Client: How does an antibody grip a surface where exposed leucines lie between an acidic loop and arginine-rich helices? My target is a DUF6415 family natural product biosynthesis protein from Streptomyces.

Target sequence: MDDESGESALPVDLVTIARTVERVLGRGPGLPERSWVDATTRQLQGQLSLLLLEDLGDTDSAPVRELHRTAYRLLDRHGRPDAGTPPSHAYAYLRRLATVTRAVAALYASGSQ

Starting Fv: VH: QVQLQESGPGLVKPSETLSLTCTVSGFSISRADWHWVRQAPGKGLEWLGVINKVGYTSYNTPFTSRLTISVDTSKNQFSLKLSSVTAADTAVYYCARYRAIDDNHWGQGTLVTVSS VL: EIVLTQSPDFQSVTPKEKVTITCRASQSVFNLLHWYQQKPDQSPKLLIKHASTLQSGIPSRFSGSGSGTDFTLTINSLEAEDAATYYCQQIQILYLTFGQGTKLEIK

Predicted structure:
Amino acid sequence: MDDESGESALPVDLVTIARTVERVLGRGPGLPERSWVDATTRQLQGQLSLLLLEDLGDTDSAPVRELHRTAYRLLDRHGRPDAGTPPSHAYAYLRRLATVTRAVAALYASGSQ
Amino acid sequence: QVQLQESGPGLVKPSETLSLTCTVSGFSISRADWHWVRQAPGKGLEWLGVINKVGYTSYNTPFTSRLTISVDTSKNQFSLKLSSVTAADTAVYYCARYRAIDDNHWGQGTLVTVSS
Amino acid sequence: EIVLTQSPDFQSVTPKEKVTITCRASQSVFNLLHWYQQKPDQSPKLLIKHASTLQSGIPSRFSGSGSGTDFTLTINSLEAEDAATYYCQQIQILYLTFGQGTKLEIK
């Protein structure tokens, strides 16, 4: 095992994704600072976009198709928060993004063999 | 091993519909996202649009009213239709697959000339 | 819409020189930035994905760096065969855009 391959064989860093998701979903009560919400949202949007470029397994099953459609709607330009989005709505979007990213990452991990 | 091949008429009359097909071999079309890109003579690369693995399409803004991308899974093909063409649509048209885990794959390109 | 602006548009270069091409994005694209080489009458060829990952079969004289909005393609010790047009390309959020291209010619 000359294991440079672990790094080069995995285009998506599942450990970082899981850690980021936990930082979002495991937070205590209270609305985080907007700058943190926005930066974390951009990070997870990028990570979810990378996951969606991969083979996520059989798309014939309805749950997989619907998860795919949900992820795409979150990433669509019209579904994303902007500077005018109220802070609580921007955070709600981030939590939904984290939940969906976790589910898509699980599909990636199970289908990447 | 994955190969993409564009096919269709090389000459289209103004105001008609440009129609191209990309045939994919060595990979199931339902497992990736598929793109059309073009390049006018002497110009840069221009992304036209994508159809994803669940049939969702996204088009570059100037083309949203004229462009349709579709997939035929039984033939392992995807297609482009660009309506109301003018001389400005003369270009080499490429089909392409992009994935994060492996190299991106492009077809050979096919020149389409819009002329009377 | 994310606009990618390359610099320079054109450069005449001498073999063995170090060549640097830049790409600036109008919004952060994180590391989701690719570099392509295109020779006349050929399809574009991927050189570098995700800002810095050199593709299999590409000579080690090519390298990429950057994240966010500012990216650089470097050719250390240019070879004559590197005369081509170079494009940056982003793939964030399932949309693609290309830079306008940088043409390198050999003196």

Consultant: It has to cover the nonpolar patch while accommodating both kinds of charge. All structures and binding effects here are computational predictions, with no experimental measurements behind them. Numbering is sequential along each chain; binder residues carry VH or VL, and unprefixed residues are the target's. Each step modifies the template, the best design so far.

Client: What does VH R99Q with VL L32I do?

Consultant: The pair is predicted to be neutral, so the template stays. VH R99's salt bridge to E54 gives way to glancing contacts, while VL I32 still covers L50. That bridge appears dispensable.

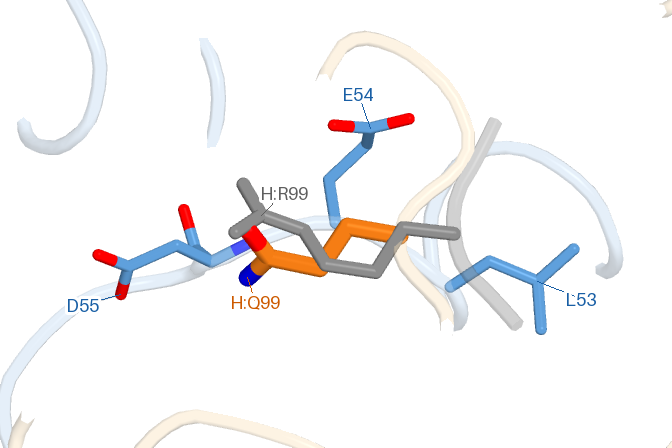
VH R99Q beside target L53, E54 and D55, with the old side chain gray, the new orange and the target blue. Throughout, dashed lines are the polar contacts of just the one model drawn; some don't hold up in repeat predictions, and the text doesn't count them.

Client: And VH R31Q, S58K and Y98W?

Consultant: Computed binding goes down. In the template, VH R31 pairs with D55, VH S58 has no steady partner and VH Y98 grazes L53. The variant cannot be placed reliably, so losing the charge pair is only a possible cause.

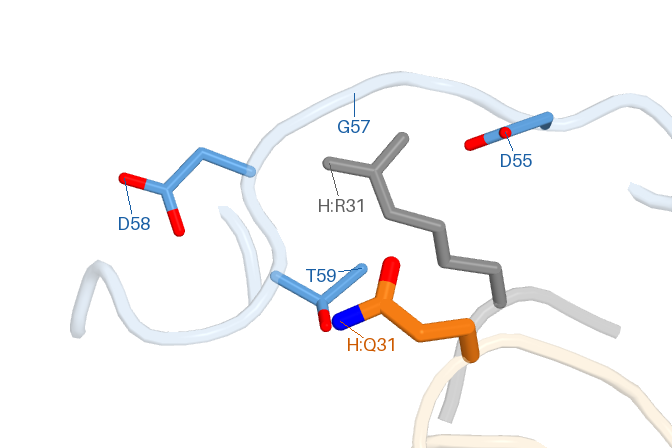
VH R31Q near target D55, G57, D58 and T59.

Client: What about VH R31Y with VL I93N and Y95R?

Consultant: They are predicted to destabilize the complex, whose geometry becomes uncertain. Besides removing D55's partner, they make VL 93 polar where it lay against L75 and R80, and put arginine where VL Y95 met R77, possibly causing repulsion.

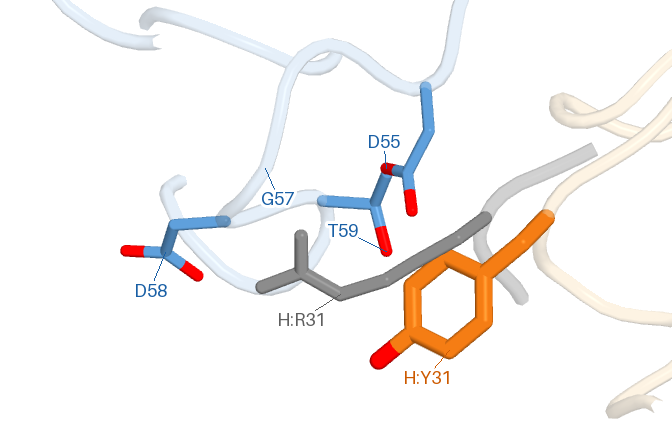
VH R31Y near target D55, G57, D58 and T59.

Client: VH R31K, N52V and R99Y?

Consultant: Computed binding holds level, and the template is kept. The bridges to D55 and E54 disappear, but the binder shifts: VH V52 meets Y72, VH Y56 meets R73, VL L94 reaches D76, and VH Y59's backbone bonds to R77. These gains may offset the losses.

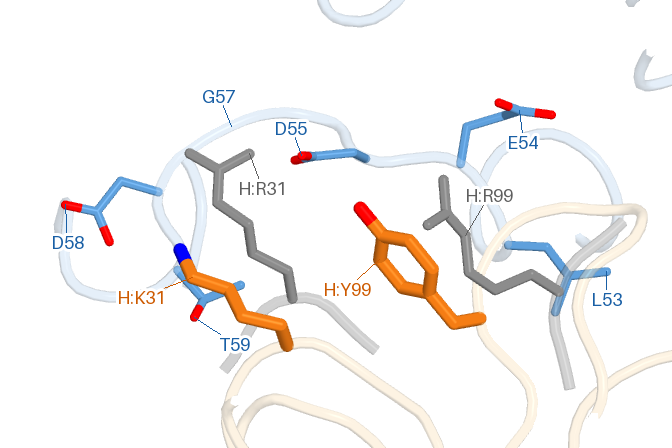
VH R31K and R99Y around target L53, E54, D55 and G57.

Client: How do VH N52L and T57A fare?

Consultant: They are predicted to be strongly deleterious. VH N52 only brushes Y72, VH T57 has no stable contact, and the variant has no dependable binding mode. The contacts don't explain so large a loss.

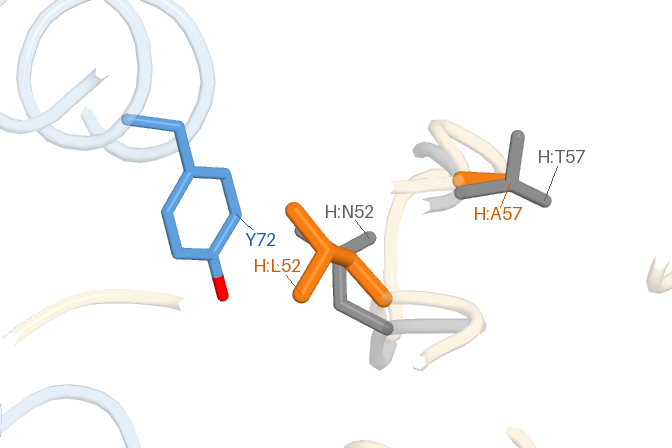
VH N52L and T57A near target Y72.

Client: And VH S58D alone?

Consultant: It is predicted to stabilize the complex and becomes the template. Where serine had no lasting partner, this CDR-H2 aspartate forms a salt bridge with R77. VH Y59's backbone also bonds to R77, and VL L94 reaches S49. Matching that arginine's charge probably helps anchor the loop.

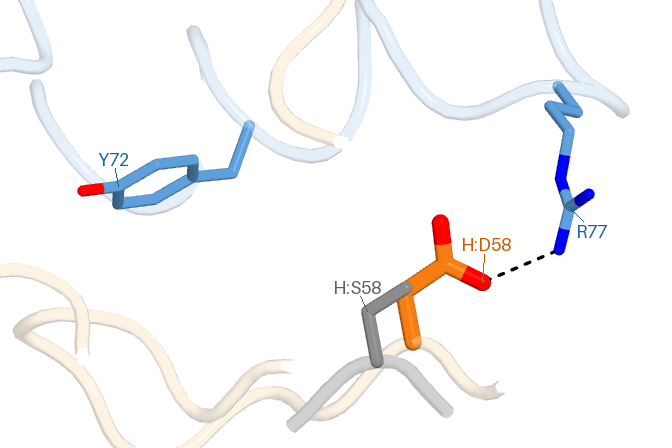
VH S58D with target Y72 and R77.

Client: What does VL Y95P change?

Consultant: It is predicted to be neutral and is not kept. Proline rests against R77 as tyrosine did. A new hydrogen bond from VH T61 to R77 may help balance CDR-L3's lost contacts with S49 and L52.

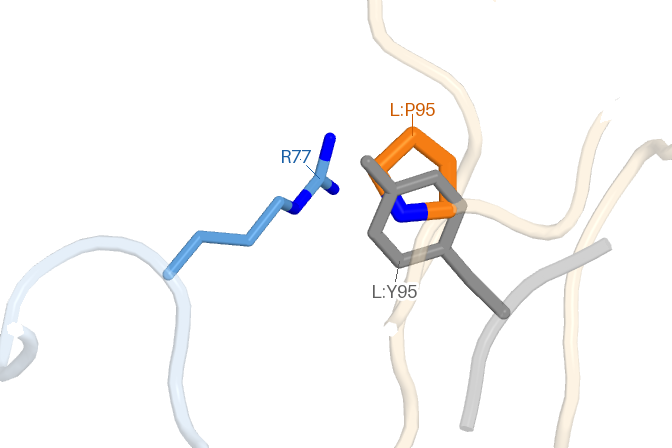
VL Y95P beside target R77.

Client: VH S30G and R99S, together with VL L96F?

Consultant: Computed binding goes up, and all three enter the template. VH G30's backbone bonds to T59, which serine only skimmed. VH S99 replaces the E54 salt bridge with a hydrogen bond, VL F96 just reaches L53, and VH R97 gains a bond to L53's backbone. Smaller residues may let the loops settle closer, but no substitution can be credited alone.

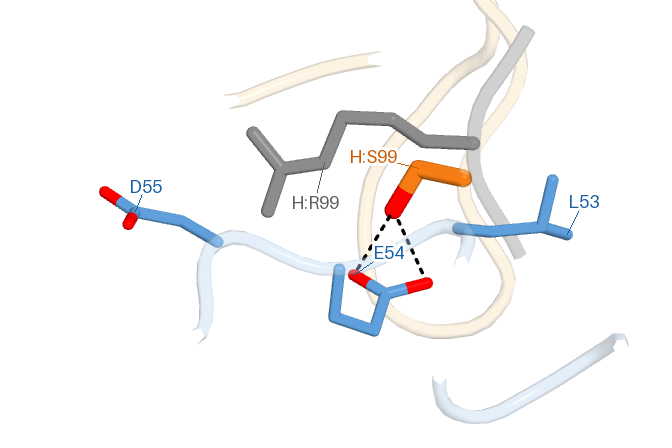
VH R99S beside target L53, E54 and D55.

Client: What about VL I91F and L94S?

Consultant: This step is predicted to be deleterious. VL F91 gains packing against L53, but VL S94 gives up leucine's contacts with S49, L52, Y72 and L75. Uncovering that largely nonpolar patch is the likelier cost.

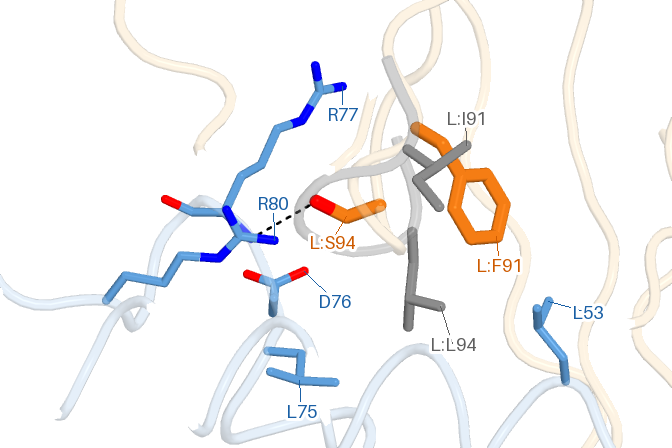
VL L94S and I91F near target L53, L75 and R77, with the old binder laid onto the new pose.

Client: And VH Y98D?

Consultant: Computed binding falls, although aspartate makes more contact with L53 than tyrosine did. A carboxylate beside leucine probably sheds water without gaining a compensating partner.

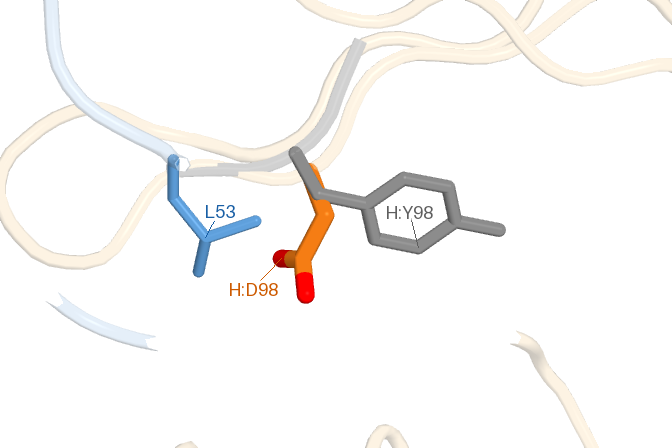
VH Y98D beside target L53.

Client: VL I93L?

Consultant: Computed binding is about unchanged, so the template stands. Leucine keeps Q45 and R80, loses L75 and adds a backbone bond to S49. Elsewhere, packing around L53 increases while VH R97's bond to it disappears, apparently an even trade.

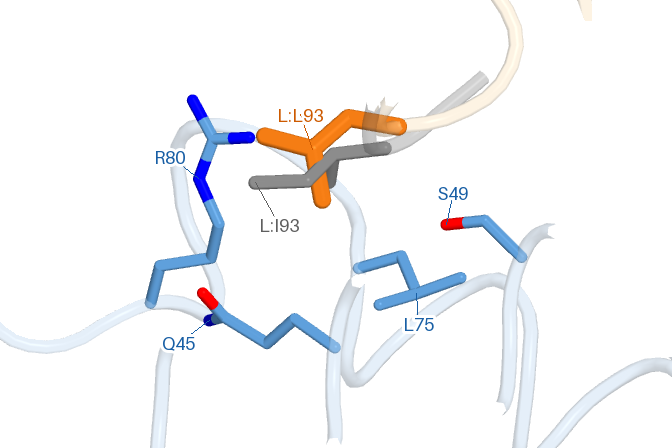
VL I93L among target Q45, S49, L75 and R80.

Client: How about VH Y98F with VL I93T?

Consultant: The pair is predicted to be beneficial and joins the template. VH F98 still only grazes L53, and threonine makes less contact than isoleucine. However, VL Q92 now bonds to R42's backbone and VL Y95 reaches R80. The gain may come through these neighbors, though neither substitution is isolated.

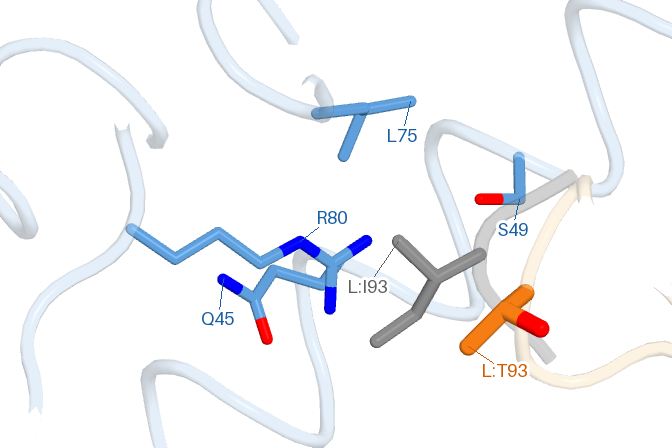
VL I93T among target Q45, S49, L75 and R80.

Client: VH R31K with VL T93L?

Consultant: They are predicted to destabilize the complex. Lysine retains the D55 bridge but lacks arginine's contacts with G57 and D58. VL L93 engages Q45 and S49, yet VL Y95 leaves R80 and VH R97 loses its bond to L53. Either substitution could be responsible.

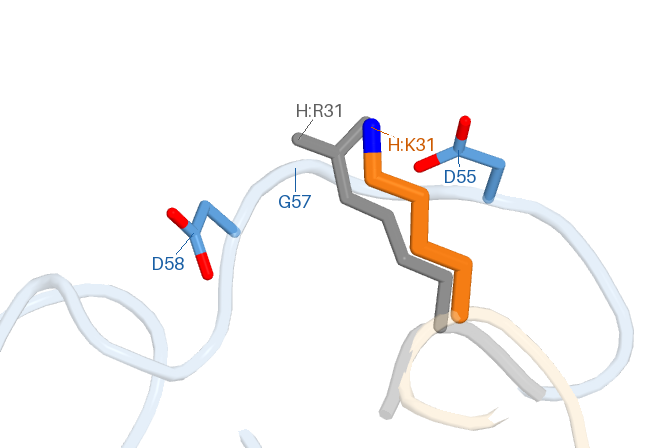
VH R31K beside target D55, G57 and D58.

Client: What happens with VH K53E, R97S and F98W?

Consultant: Computed binding drops sharply, and no reliable arrangement emerges. In the template, VH K53 bonds to H68 and the backbones of L52 and E54, while VH R97 pairs with E54. Stripping positive charge and adding a carboxylate beside this acidic loop is plausibly costly; the larger ring near L53 may contribute.

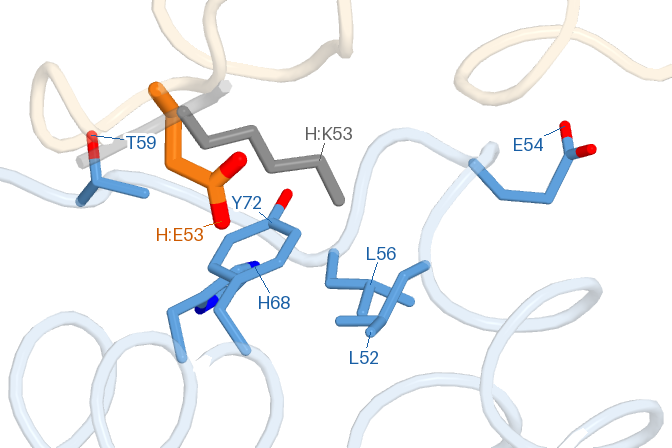
VH K53E near target L52, E54, H68 and Y72, with the variant laid onto the earlier pose.

Client: VH N52I and A100W, plus VL Y95E?

Consultant: The set is predicted to be strongly deleterious, with no trustworthy placement. The original residues touch Y72, L50 and the R77/R80 pair, respectively. VH A100 also bonds to E54 through its backbone, so tryptophan may overcrowd a close fit, though the effects cannot be separated.

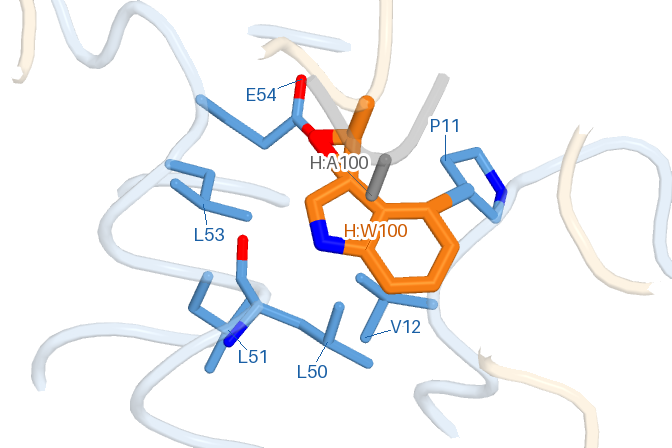
VH A100W among target P11, L50, L53 and E54.

Client: And VH D58Y?

Consultant: It is predicted to be neutral, so aspartate stays. Tyrosine sacrifices the R77 bridge but bonds to Y72's backbone and leans against D76. The position seems to allow different ways of engaging the target.

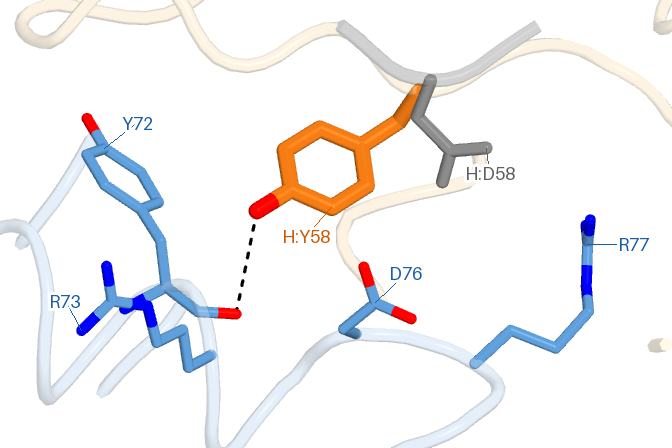
VH D58Y near target Y72, R73, D76 and R77.

Client: VH Y56R with VL T93I and Y95P?

Consultant: Computed binding stays about level, and none is kept. VH R56 trades tyrosine's contacts with R69, Y72 and R73 for a D76 salt bridge, close to the like charge of R73. VL I93 meets Q45 and R80, while VL P95 scarcely reaches R77. Gains and losses seem to cancel.

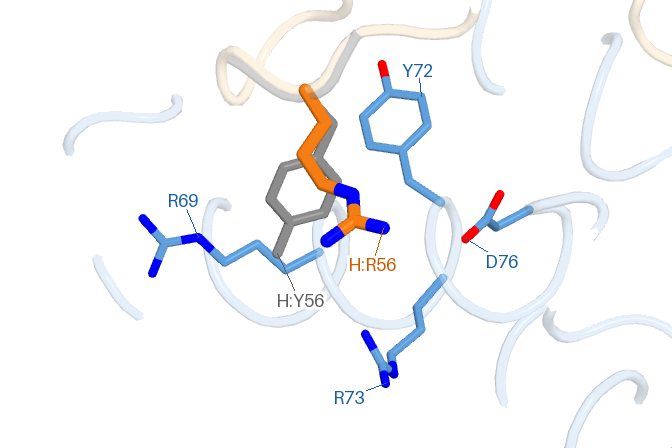
VH Y56R among target R69, Y72, R73 and D76.

Client: What about VH R31H and N52I?

Consultant: They are predicted to destabilize the complex greatly, leaving its geometry unresolved. Mostly uncharged histidine probably replaces arginine poorly at D55, and isoleucine may crowd Y72. Every variant with leucine or isoleucine at VH 52 fares badly while the one with smaller valine is neutral, but all carry other substitutions.

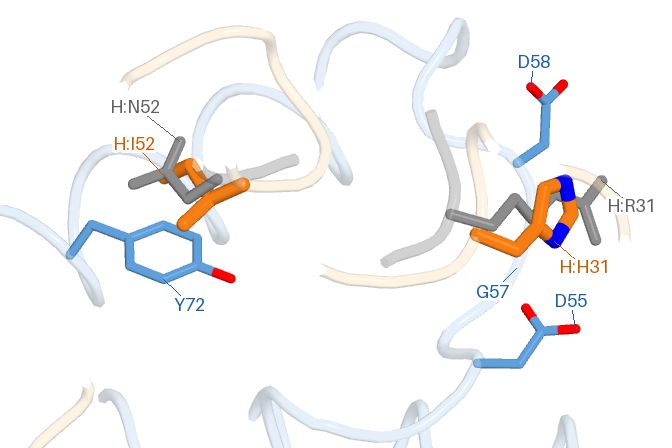
VH R31H and N52I near target D55, G57, D58 and Y72.

Client: Which design comes out best overall?

Consultant: The template carrying VH S30G, S58D, Y98F and R99S with VL I93T and L96F. Its computed binding is far better than the start's.

Its sequence: VH: QVQLQESGPGLVKPSETLSLTCTVSGFSIGRADWHWVRQAPGKGLEWLGVINKVGYTDYNTPFTSRLTISVDTSKNQFSLKLSSVTAADTAVYYCARFSAIDDNHWGQGTLVTVSS VL: EIVLTQSPDFQSVTPKEKVTITCRASQSVFNLLHWYQQKPDQSPKLLIKHASTLQSGIPSRFSGSGSGTDFTLTINSLEAEDAATYYCQQIQTLYFTFGQGTKLEIK

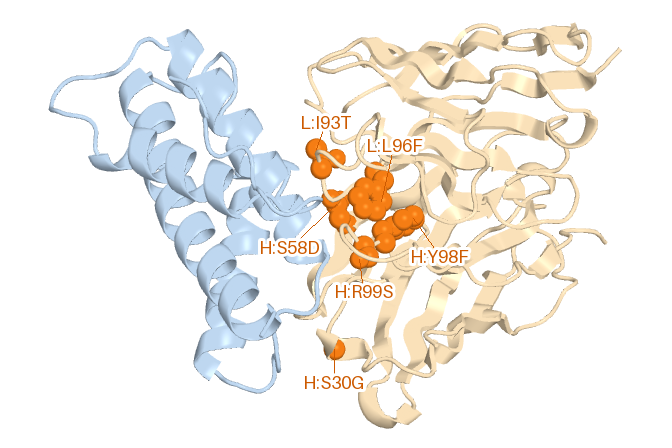
The whole final complex, with the target pale blue, the binder pale orange and side chains that differ from the start as orange spheres.

Client: So what does this target want from a binder?

Consultant: The predictions favor positive side chains along the acidic loop: VH R31 at D55, VH R97 at E54 and VH K53 against the backbone. Small residues accompany them at VH 30, 99 and 100, supplying hydrogen bonds to T59 and E54.

In the middle, they favor nonpolar cover, with VL L94 over L52, L53 and Y72, VL L32 over L50, and an aromatic residue at VH 98. On the basic side, VH Y56, VL F30 and VL Y95 lay rings against arginines, though the two tyrosines appear replaceable. VH 58 does well with aspartate, the only gain traced to a single substitution, or with tyrosine. Threonine is favored at VL 93 alongside VH F98.

The predictions argue against aspartate at VH 98. Less certainly, because those substitutions come in groups, they also disfavor removing positive charge at VH 53 and 97, uncharged residues at VH 31, leucine or isoleucine at VH 52, bulk at VH 100 and a small polar residue at VL 94.